The target, FlgN protein: MAVTNNRLLLELEKYRREINREIINPVIPELSLEDLKPLLSMVAHTRAAYISELLDIASLSPNSVPSADQIKQLRNCRETFDELVAAVNALETVIQRDYLDVKTTQRNS

The starting design, a 91-residue minibinder: NNSEEEYIIYDFLSEVHESFQQRKSDLEEAIAEVRAQGGGEDSQEEIEFLEQELAEVRRSSDNFFDAIFRSAEEEGYDPDFIRDLRSEFLQ

This is the structural model for those sequences.
Amino acid sequence: MAVTNNRLLLELEKYRREINREIINPVIPELSLEDLKPLLSMVAHTRAAYISELLDIASLSPNSVPSADQIKQLRNCRETFDELVAAVNALETVIQRDYLDVKTTQRNS
Amino acid sequence: NNSEEEYIIYDFLSEVHESFQQRKSDLEEAIAEVRAQGGGEDSQEEIEFLEQELAEVRRSSDNFFDAIFRSAEEEGYDPDFIRDLRSEFLQ
């Protein structure tokens, strides 16, 4: 019984890989460092913007509470950063699961 | 060559590497569990399936990191930075 369950789970995983590759590869080109750099840079700048907004609020409102407008702006920064992090995490899963092709330098493709 | 870019690239590659390592570890643990259950043709057949998947994960990891490091060489990143990355992630 346990042996049958493990084999079934592995076959389901292979099936999911086949389906995901069939859907993803036509939409996403071969992944390369050139593709990753602007994405990763954008996430890092968004994180910095979020932290910078918090520090600006603290500097402008010492010993008091932030205004509603300050909190709204901080929330916008956080939501943008959280969304991009979630997207990067999804990309990491796609890479780890072998759901897409990565660009090689061998010139035989 | 930008040290900020190098940190950003390193962090991402480290996260991807950890994901690959976790998958490898999960498969290794599954193999150990099946071996602990005792021998037999069913257990050996299951171990062979798990070992095949483990080999595929290792190949995918090697292919991904090889592709990224070759791309970094083409873009002119510091050879010492690339060598250190290869040493850490291609094992």

The site was largely helical. Binder helix 1 laid I8, I9, F12 and F20 along a hydrophobic surface that included target L33, L36, L40, V88 and I95. Helix 2 ran from target V3, R7 and L10 at one end to target V102 and K37 at the other. All structures and binding effects here were computed, and would need experiments to confirm them. Residues belong to the binder unless assigned to the target.

## Step 1: positions 15 and 19

The run began with E to K at position 15 and S to T at position 19. E15 had rested against the like-charged target E92, and S19 against target Q96. Following these substitutions, the binder was predicted to bind less tightly than the starting design, which remained the incumbent. The variant could not be placed reliably on the target, so no contacts explained why a plausible charge reversal, paired with a small addition, fared worse.

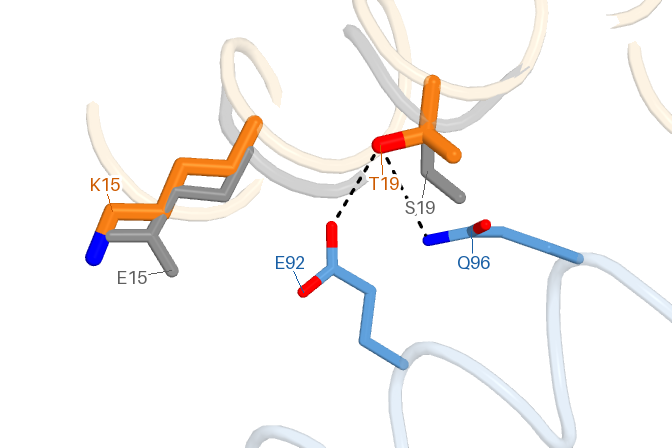
E to K at position 15 and S to T at position 19, with old side chains gray, new ones orange, and target E92 and Q96 blue. Dashes in these pictures mark polar contacts in a single prediction; the description keeps to bonds found in a majority of the models.

## Step 2: positions 50 and 69

In helix 2, L to G at position 50 came with F to A at position 69. L50 had packed against target L10, while F69 had no lasting contact. The modeled complex suggested tighter binding, and both substitutions were kept. G50 only grazed target L10, A69 stayed out of the interface, and E5 gained contact with target K37. Less bulk beside target L10 may have let the helices settle, although neither substitution was tested alone.

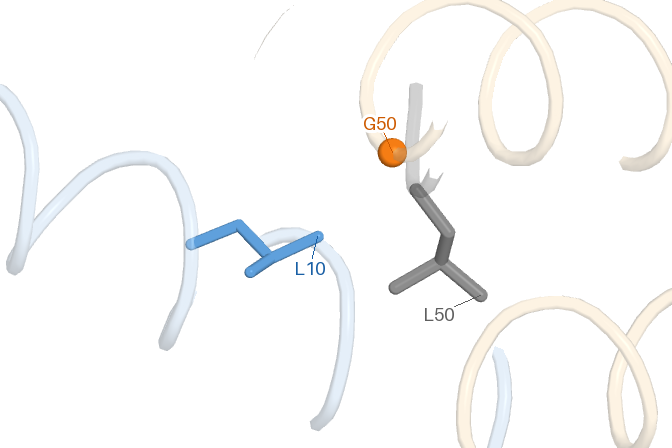
L to G at position 50, beside target L10.

## Step 3: positions 20 and 45

Next came F to D at position 20 and E to W at position 45. F20 had covered target I95 and Q96, and E45 had formed a salt bridge with target R7. The pair appeared to leave predicted affinity far lower, and was dropped. D20 scarcely reached target Q96, and W45 lay against target E11. Putting a carboxylate beside a hydrophobic patch was probably costly, but the lost salt bridge may also have mattered.

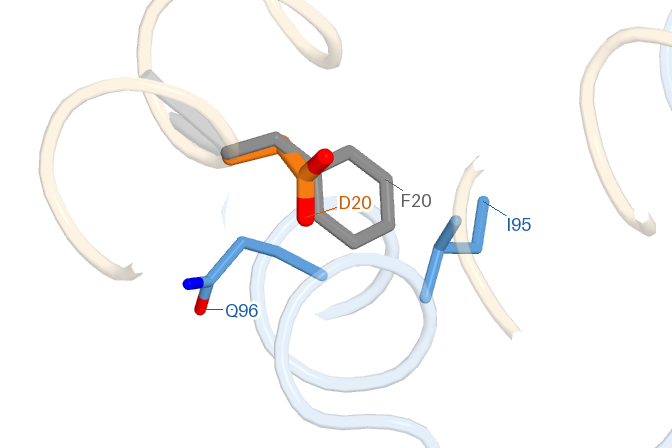
F to D at position 20, with target I95 and Q96.

## Step 4: position 30

A to M at position 30 lengthened a helix 1 side chain that had just brushed target N6. Judged against the incumbent, it conferred essentially no change in computed binding, and alanine stayed. The methionine did pack against target N6, but the added contact apparently brought no net benefit.

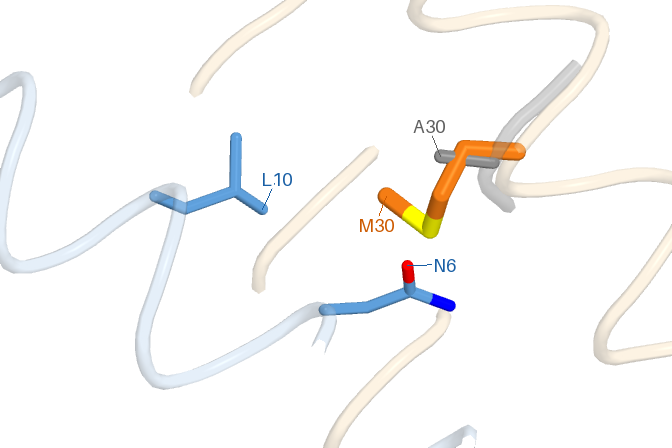
A to M at position 30, near target N6 and L10.

## Step 5: position 75

E to K at position 75 reversed a charge that had paired with target K37 while lying close to target E34. With this substitution, the binder was expected to hold the target less tightly, so glutamate was retained. K75 leaned on target E34 without forming a salt bridge. The original pairing was probably worth more than relief from the neighboring acid.

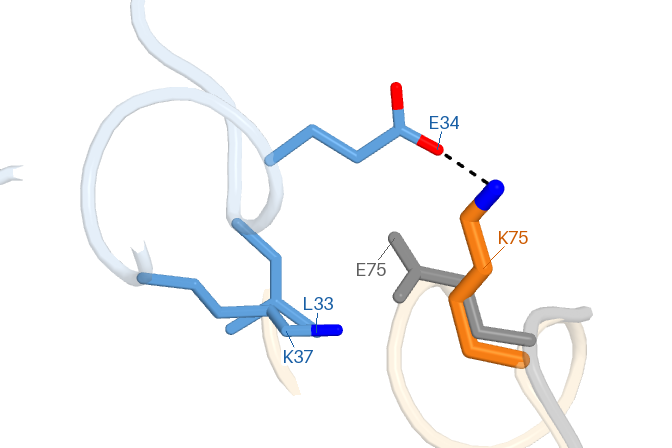
E to K at position 75, with target L33, E34 and K37.

## Step 6: position 9

I to V at position 9 trimmed a helix 1 residue that had touched target L33 and K37. The model suggested about the same binding, and the incumbent stood. V9 kept target L33 but lost target K37, which suggested that the hydrophobic contact was the more useful and that valine could supply it.

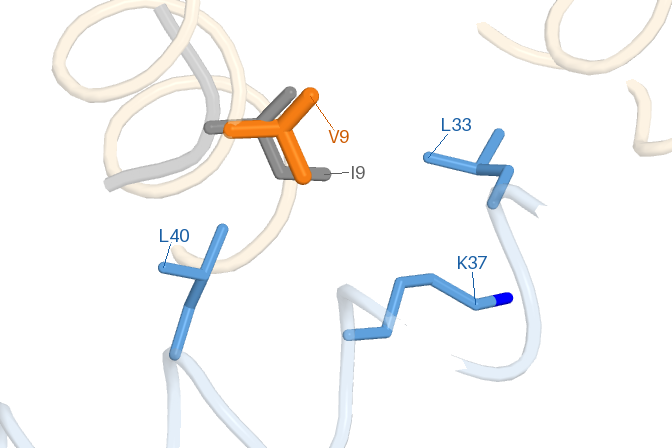
I to V at position 9, among target L33, K37 and L40.

## Step 7: positions 46 and 64

This step combined E to S at position 46 with F to W at position 64. E46 had touched target V3 and R7, hydrogen bonding to the latter's backbone, and F64 had sat on target I95 and V102. Predicted affinity came out lower, and neither was kept. S46 still met target R7 but lost the hydrogen bond, while W64 added target L31 and L36 to its neighbors. The missing bond or crowding by the larger ring could have outweighed those additions.

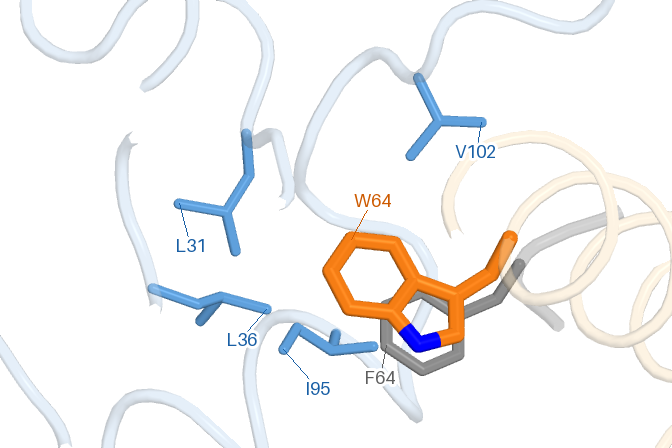
F to W at position 64, with target L31, L36, I95 and V102.

## Step 8: positions 53 and 68

E to D at position 53 was paired with I to F at position 68. E53 had bridged to target R17, close to target E13, and I68 had lightly touched target L33 and L36. Relative to the incumbent, the pair conferred diminished binding in the model and was set aside. D53 lost the salt bridge and merely skimmed target L10, whereas F68 spread across target S32, L33, L36 and V102. Aspartate was probably too short to reach the arginine, though the ring may have carried its own cost.

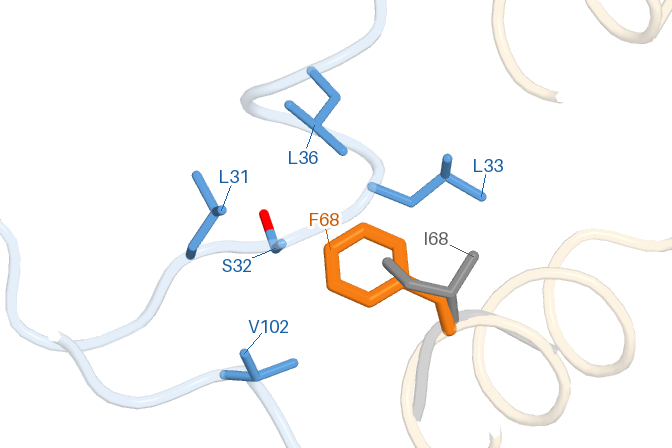
I to F at position 68, with target L31, S32, L33, L36 and V102.

## Step 9: position 49

F to A at position 49 removed a helix 2 ring that had lain against target L10, E11 and K14. After this substitution, the binder was predicted to bind more tightly, and it became the incumbent. A49 made only glancing contact with target L10, against which E53 now packed. The ring may have been obstructing a better fit, despite its contacts.

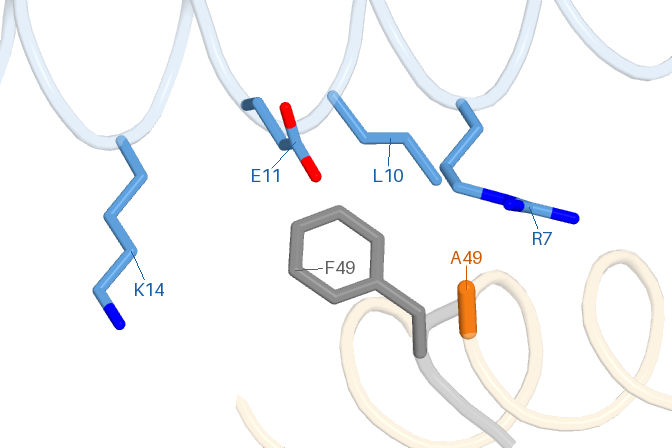
F to A at position 49, facing target R7, L10, E11 and K14.

## Step 10: position 30

A to M at position 30 was tried again, now in a design where A30 had no persistent target contact. The modeled complex pointed to tighter binding, and methionine was carried forward. M30 packed against target N6, as in step 4. The two backgrounds differed only at position 49, so removing that ring may have allowed a fit in which the methionine became useful.

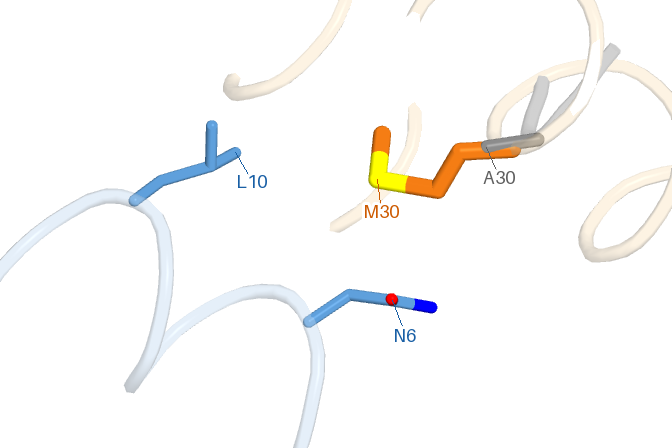
A to M at position 30, with target N6 and L10.

## Step 11: position 58

R to K at position 58 exchanged basic residues at a helix 2 position with no regular partner on the target. This seemed to leave computed affinity where it was, and arginine stayed. K58 found no partner either, as might be expected for a conservative change away from the interface.

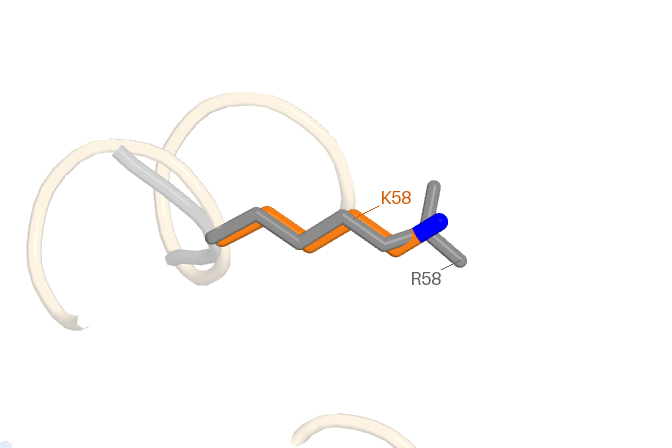
R to K at position 58, with no target residue near enough to draw.

## Step 12: position 71

S to Q at position 71 extended a helix 2 residue that had rested on target L33. Judged against the incumbent, it conferred improved predicted binding and was adopted. Q71 contacted target S32, L33 and K103, hydrogen bonding to the backbones of the last two. Its longer reach and its amide, both donor and acceptor, probably let it tie together separate stretches of the target chain.

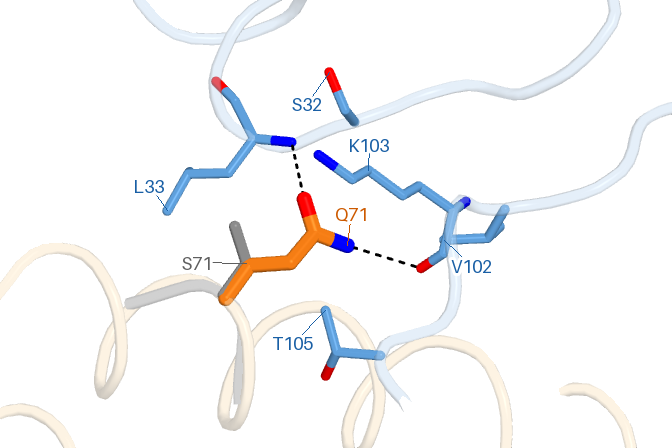
S to Q at position 71, with target S32, L33, V102, K103 and T105.

## Step 13: position 19

S to N at position 19 altered the serine lying against target Q96. Following this substitution, the binder was expected to bind about as tightly as the incumbent, which was retained. N19 met the same glutamine without gaining a hydrogen bond, so its amide apparently added little.

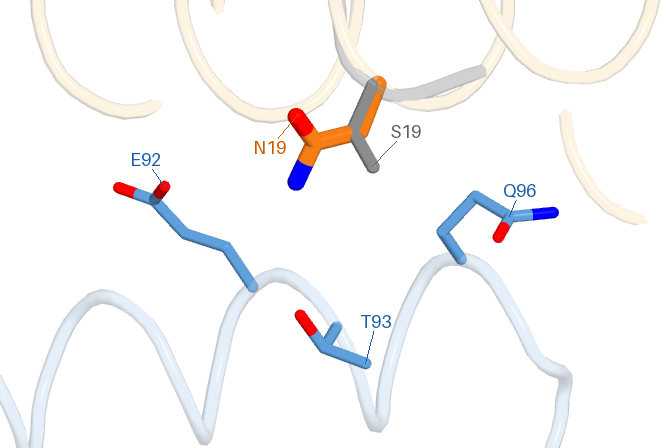
S to N at position 19, near target E92, T93 and Q96.

## Step 14: positions 43 and 46

S to N at position 43 accompanied E to D at position 46. S43 had grazed target V3, while E46 by now touched target V3 and N6 and hydrogen bonded to the latter. The model indicated no real change in binding, and neither was kept. N43 had no stable contact, and D46 formed a salt bridge with target R7. One polar interaction may simply have replaced another.

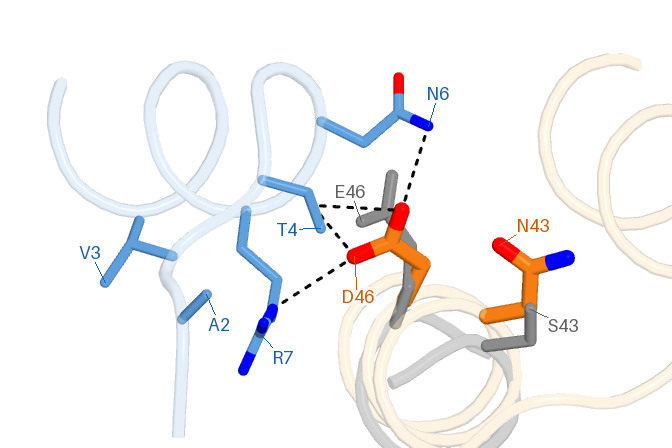
E to D at position 46 and S to N at position 43, with target V3, N6 and R7.

## Step 15: position 45

E to D at position 45 shortened the acid paired with target R7. Predicted affinity appeared to stay where it was, and glutamate remained. D45 preserved the salt bridge, presumably because the flexible arginine could accommodate either length.

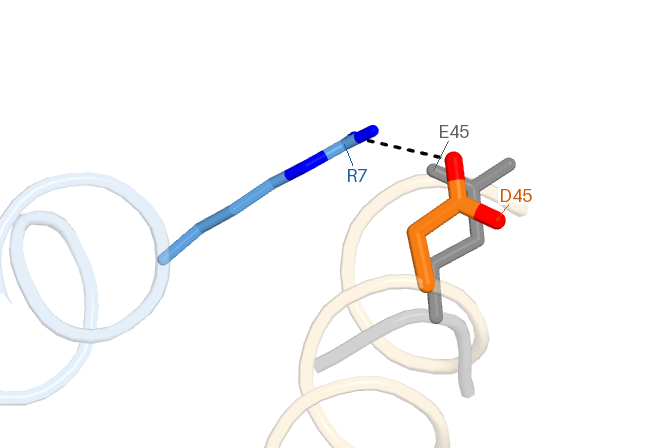
E to D at position 45, opposite target R7.

## Step 16: position 19

S to G at position 19 removed the side chain that had met target Q96. Compared with the incumbent, it conferred no appreciable change in modeled binding, and serine stayed. G19 hardly touched target Q96, but E15 and V16 gained backbone hydrogen bonds to that residue, perhaps in compensation.

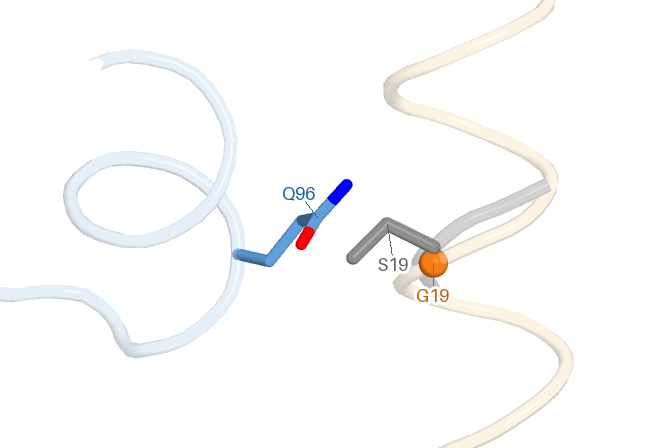
S to G at position 19, beside target Q96.

## The resulting design

The best design overall was the one from step 12: NNSEEEYIIYDFLSEVHESFQQRKSDLEEMIAEVRAQGGGEDSQEEIEAGEQELAEVRRSSDNFFDAIARQAEEEGYDPDFIRDLRSEFLQ

It carried A to M at position 30, F to A at position 49, L to G at position 50, F to A at position 69 and S to Q at position 71. It was predicted to bind far better than the start, with a confidently modeled interface in which M30 reached both N6 and L10 of the target.

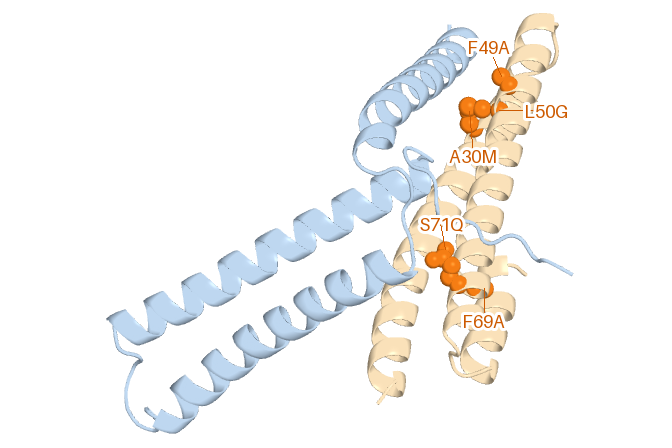
The whole final complex, with the target pale blue, the binder pale orange and side chains that differ from the start as orange spheres.

The predictions favored a hydrophobic core, with I8, F12, F20 and F64 covering target L36, L40, V88, I95 and V102, and isoleucine or valine at position 9 against target L33. Near target N6 and L10, they favored alanine at position 49 and, once that was present, methionine at position 30. Glycine at position 50 fitted this preference for less bulk on helix 2, but was only tested together with alanine at position 69.

Around the core, they favored glutamine at position 71 to reach the target backbone, glutamates at positions 53 and 75 for target R17 and K37, and either acid at position 45 for target R7. Position 19 tolerated serine, asparagine or glycine. The clearest single change to avoid was lysine at position 75. On the weaker evidence of paired substitutions, the predictions also disfavored lysine at position 15, larger aromatics at positions 64 and 68 when accompanied by lost polar contacts, and above all aspartate at position 20 with tryptophan at position 45.